# Point mutants of a minibinder designed against BasR

Target, the Escherichia coli transcriptional regulatory protein BasR: MKILIVEDDTLLLQGLILAAQTEGYACDSVTTARMAEQSLEAGHYSLVVLDLGLPDEDGLHFLARIRQKKYTLPVLILTARDTLTDKIAGLDVGADDYLVKPFALEELHARIRALLRRHNNQGESELIVGNLTLNMGRRQVWMGGEELILTPKEYALLSRLMLKAGSPVHREILYNDIYNWDNEPSTNTLEVHIHNLRDKVGKARIRTVRGFGYMLVANEEN

Starting minibinder, 89 residues: PIVEVDLDTSDVSDEAAAKVRLRLALLREHFNEPDVTIRATTEKGKEATTFIIAVIRGDRALIYNVIVNKENELKTILEFKKLPHHHHQ

The site comprised two patches of BasR. At one, binder strand 5 ran along target Pro102 to Glu106, forming backbone hydrogen bonds with Phe103 and Leu105. At the other, binder His30, Phe31, Leu62 and Phe80 together covered target Asp9, Leu11, Leu12, Gln14 and Leu18.

All structures and effects on binding were computed, and none was measured. Each mutation was made in the parent, meaning the best binder up to that point.

## Tyrosine in place of Ile77

Ile77, in strand 5, rested against target Phe103 and Ala104. Tyrosine there was a likely setback, and the parent was retained. The ring kept both contacts, so local packing did not explain the result. Elsewhere, binder Glu33 and Arg60 lost polar links to target Gln14 and Asp9.

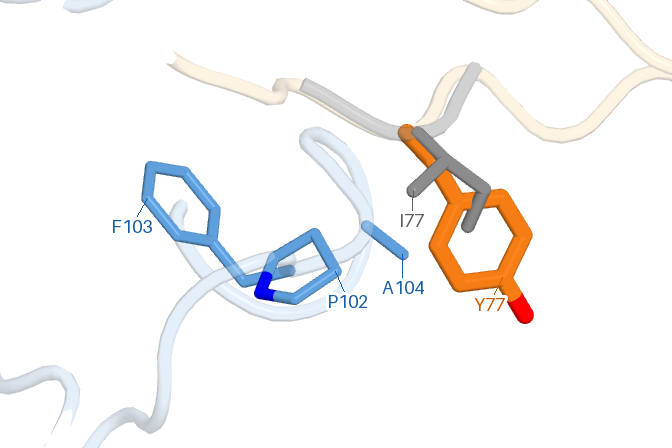
Tyrosine (orange) in place of Ile77 (gray), with target Pro102, Phe103 and Ala104 (blue). In every panel, a dashed line is a polar contact in that particular model; the text goes by what most predictions agree on, which may be fewer bonds.

## Isoleucine in place of Glu79

Glu79, also in strand 5, lay against target Pro102. With isoleucine, the binding outlook was likely neutral, and the parent stood. Isoleucine met the same proline, suggesting that this contact needed no charge.

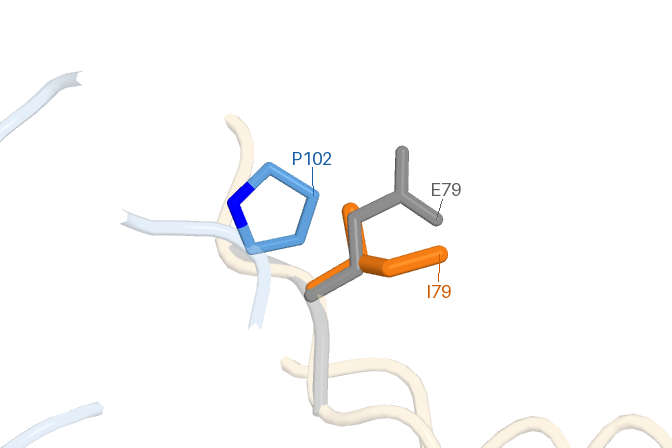
Isoleucine in place of Glu79, with target Pro102.

## Serine in place of Glu33

Loop residue Glu33 hydrogen-bonded to target Gln14. The serine mutant was predicted to perform on par with the parent and was set aside. Serine made no lasting target contact, so the bond appeared dispensable, although new packing by binder helix 1 may have compensated.

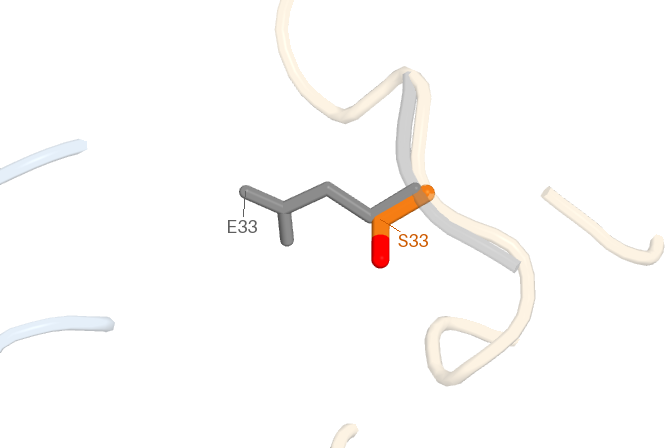
Serine in place of Glu33.

## Tryptophan in place of Arg57

Arg57, in strand 3, hydrogen-bonded to target Thr10 and Gln14 and leaned on Leu11. Carrying tryptophan, the binder was impaired in predicted binding, and the mutation was dropped. Tryptophan kept only the Leu11 contact, while binder His30, Glu33 and Phe80 each lost an interaction. The rigid indole may have unsettled a patch that accommodated flexible arginine.

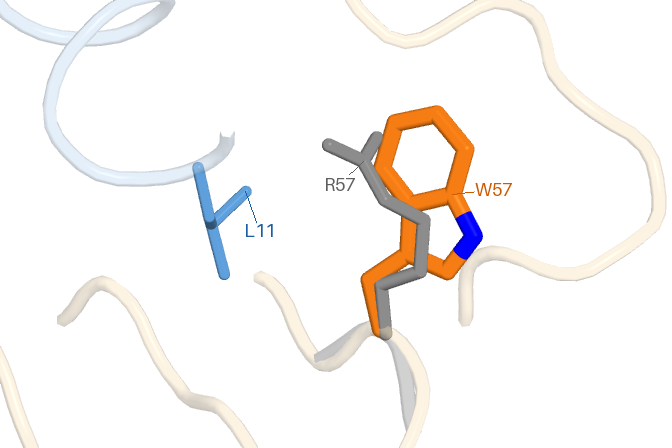
Tryptophan in place of Arg57, with target Leu11.

## Aspartate in place of Glu29

Glu29, in helix 1, had no persistent target contact. With aspartate, the binder was expected to grip about as well, so the parent remained. The shorter acid also left the target unengaged, which probably explained the tolerance.

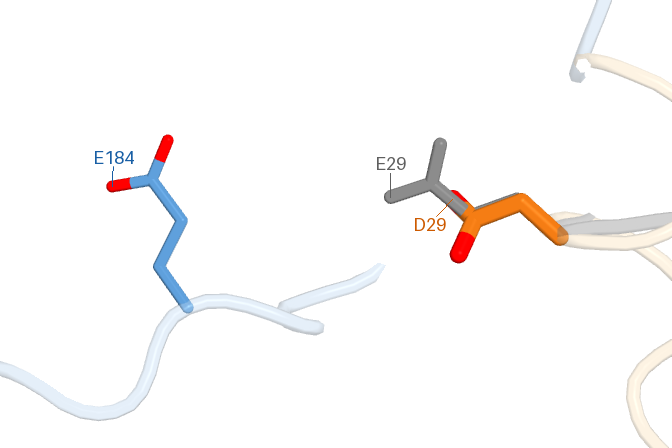
Aspartate in place of Glu29, with target Glu184.

## Tryptophan in place of Ile77

Ile77 contacted target Phe103 and Ala104. Tryptophan likely made little difference and was not adopted. It additionally reached target Pro102, while binder Leu62 parted from target Leu12. Tolerance of this larger ring argued against size alone as the cause of tyrosine's setback.

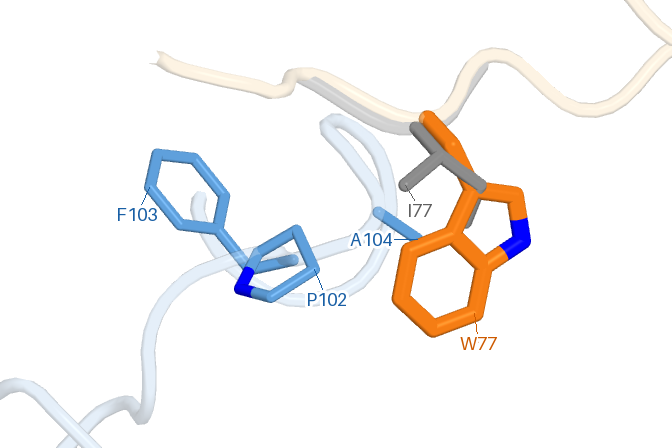
Tryptophan in place of Ile77, with target Pro102, Phe103 and Ala104.

## Threonine in place of Lys75

Lys75, in strand 5, sat against target Ala104. With threonine, the predicted binding outlook was slightly positive, and this mutant became the parent. Threonine only grazed target Ala104 and Glu106, so contacts did not explain the gain. Its β-branched side chain may have steadied the strand.

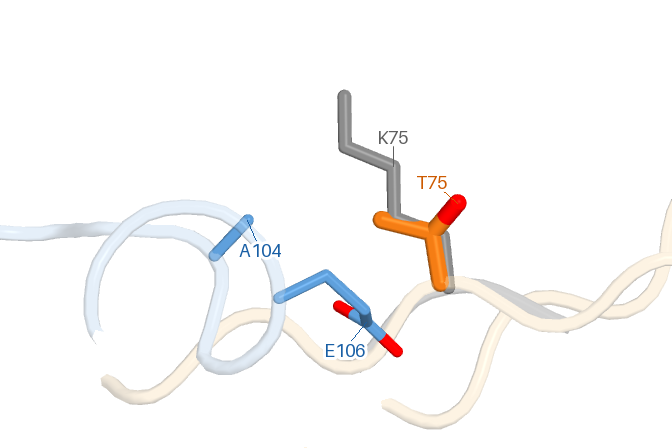
Threonine in place of Lys75, with target Ala104 and Glu106.

## Valine in place of Leu74

Leu74, in strand 5, brushed target Glu106. The valine mutant performed like the parent in the prediction and was not kept. Valine retained the faint contact. Elsewhere, new packing appeared on target Ile173 and Trp181 while polar links to target Asp9 and Gln14 were lost, changes that may have cancelled out.

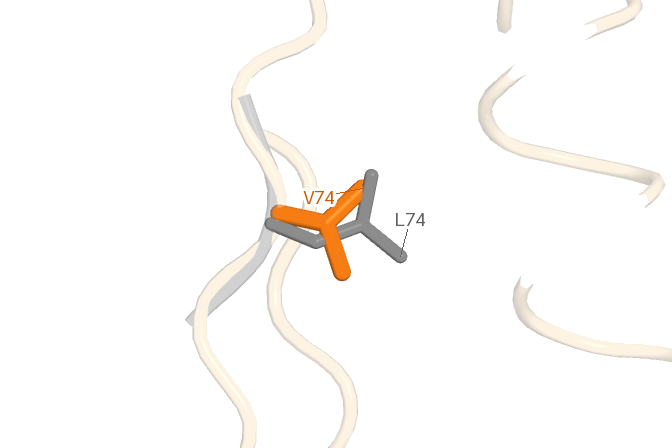
Valine in place of Leu74.

## Serine in place of Phe80

Phe80, in strand 5, covered target Asp9, Leu11 and Leu12. Carrying serine, the binder was improved in predicted binding and became the parent, with Thr75 retained. Serine hydrogen-bonded to target Asp9, whose carboxylate plausibly suited a small hydroxyl donor better than a nonpolar ring. Target Gln14 also exchanged hydrogen bonds with binder Glu33 and Arg57 for one with His30.

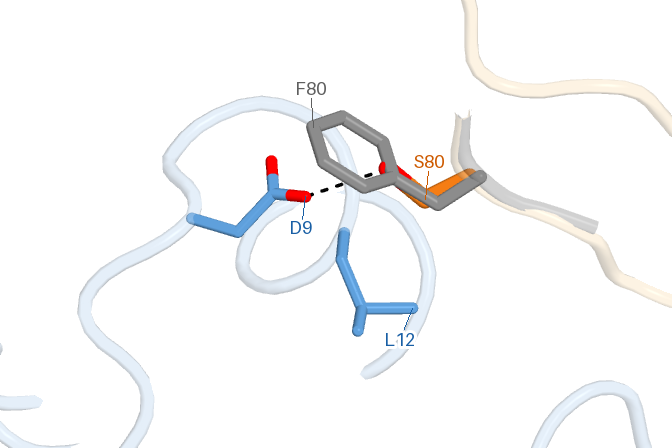
Serine in place of Phe80, with target Asp9 and Leu12.

## Phenylalanine in place of Arg60

Arg60, in strand 4, formed a salt bridge with target Asp9. Phenylalanine was likely neither gain nor loss, and the parent stood. The ring merely skimmed target Leu11. The bridge seemed to add little, perhaps because binder Ser80 already engaged Asp9.

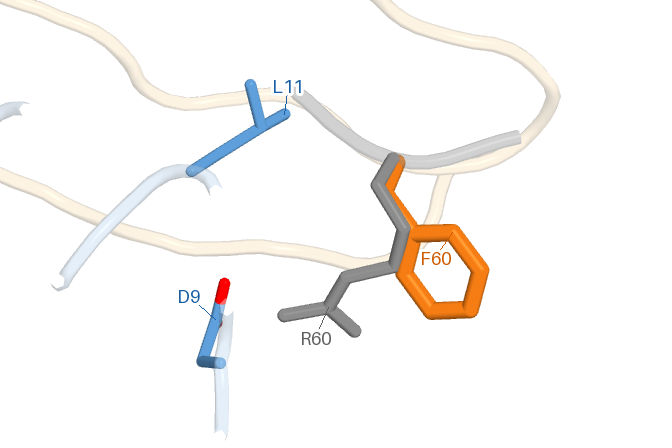
Phenylalanine in place of Arg60, with target Asp9 and Leu11.

## Valine in place of Leu74, with Ser80 present

Leu74 still made only marginal contact with target Glu106. This time, the predicted outlook for valine was slightly positive, and it joined Thr75 and Ser80 in the parent. Contacts were unchanged and offered no explanation. Valine's preference for strands may have helped, but given its earlier neutral result, any benefit was probably small or dependent on context.

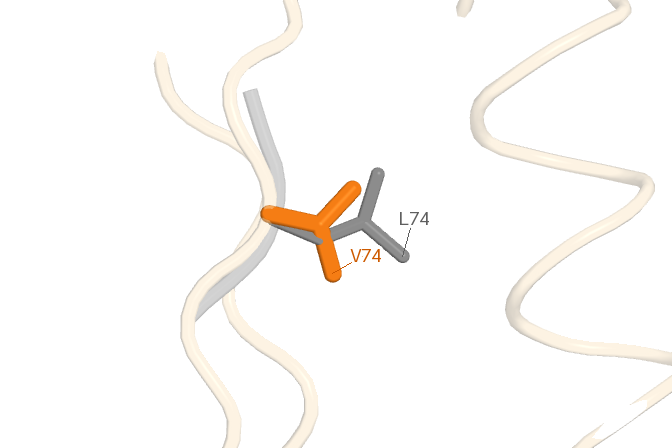
Valine in place of Leu74.

## Aspartate in place of Thr75

Thr75 lightly touched target Ala104 and Glu106. The aspartate mutant was predicted to perform worse than the parent and was discarded. Aspartate grazed only Ala104, and binder Thr76 lost its backbone hydrogen bond to target Glu106. Repulsion from that glutamate, or aspartate's poor fit to strands, may have been responsible.

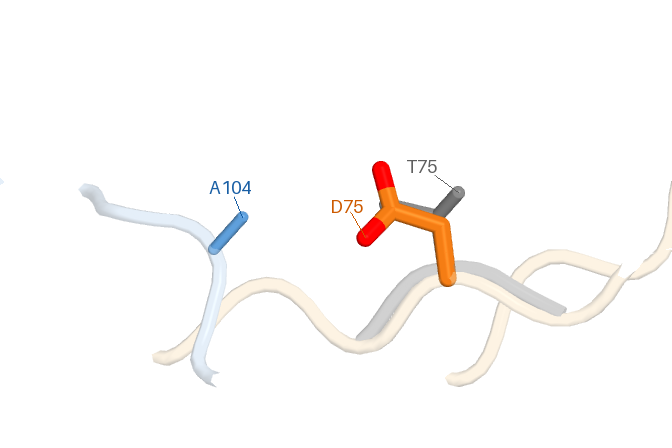
Aspartate in place of Thr75, with target Ala104.

## Threonine in place of Arg23

Arg23, in helix 1, just reached target Leu105. Carrying threonine, the binder was essentially unchanged in modelled binding, so the parent remained. Threonine held no target contact, while binder Lys19 gained a salt bridge to target Glu106. Position 23 appeared peripheral.

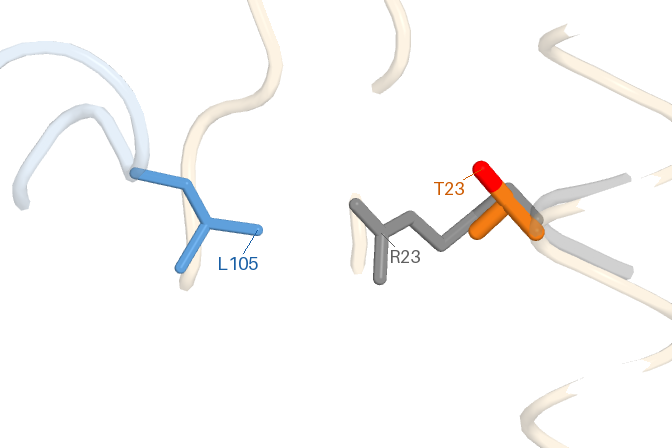
Threonine in place of Arg23, with target Leu105.

## Isoleucine in place of Thr76

Thr76, in strand 5, lay against target Leu105 and hydrogen-bonded through its backbone to Leu105 and Glu106. With isoleucine, the computed grip was about the same, and the mutation was not kept. The Glu106 bond disappeared, but both Leu105 interactions survived, suggesting that either β-branched residue could serve.

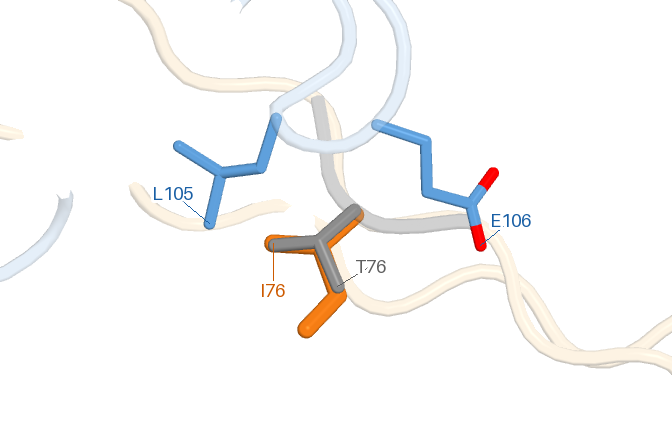
Isoleucine in place of Thr76, with target Leu105 and Glu106.

## Tryptophan in place of Ile77, with Val74, Thr75 and Ser80 present

Ile77 now spanned target Pro102, Phe103 and Ala104. Tryptophan was again likely neutral, and the parent stood. It met the same residues, so its extra surface apparently added little.

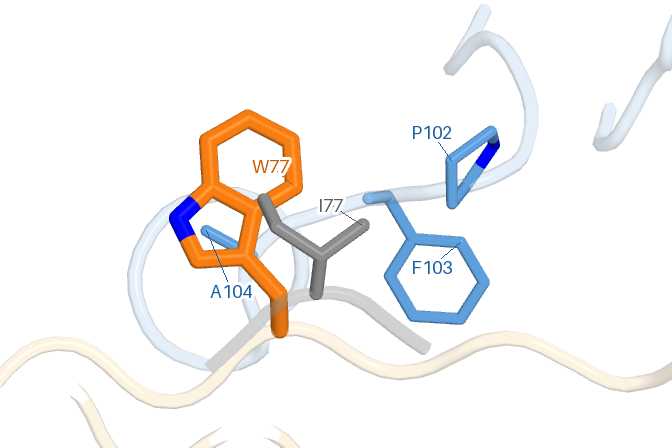
Tryptophan in place of Ile77, with target Pro102, Phe103 and Ala104.

## The resulting design and the target's preferences

The best design carried valine in place of Leu74, threonine in place of Lys75 and serine in place of Phe80. It ranked far above the start in predicted binding, and its interface was modelled with confidence.

Final sequence: PIVEVDLDTSDVSDEAAAKVRLRLALLREHFNEPDVTIRATTEKGKEATTFIIAVIRGDRALIYNVIVNKENEVTTILESKKLPHHHHQ

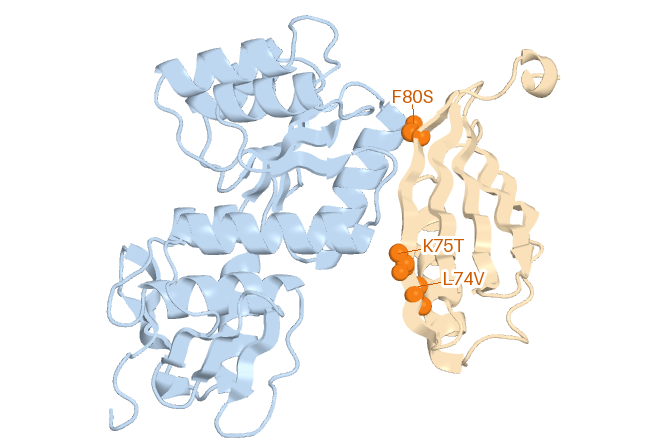
The final complex, with BasR pale blue, the binder pale orange, and binder Val74, Thr75 and Ser80 as orange spheres.

The predictions favored a binder whose Thr76 and Leu78 paired backbone to backbone with target Leu105 and Phe103, supported by packing from binder Tyr64, Ile77 and Glu79. At the other patch, nonpolar binder Phe31 and Leu62 covered target Leu11, and binder His30 engaged target Gln14 and Leu18. Binder positions 30, 31, 62, 64 and 78 were never varied, so their importance was inferred from contacts alone.

Among the varied binder positions, the predictions favored a small hydrogen-bond donor at 80, facing target Asp9, and, more weakly, β-branched residues at 74 and 75. They tolerated threonine or isoleucine at 76, isoleucine or tryptophan at 77, and loss of charge at 23, 33, 60 or 79. They disfavored tryptophan at 57, tyrosine at 77, and aspartate at 75, near target Glu106.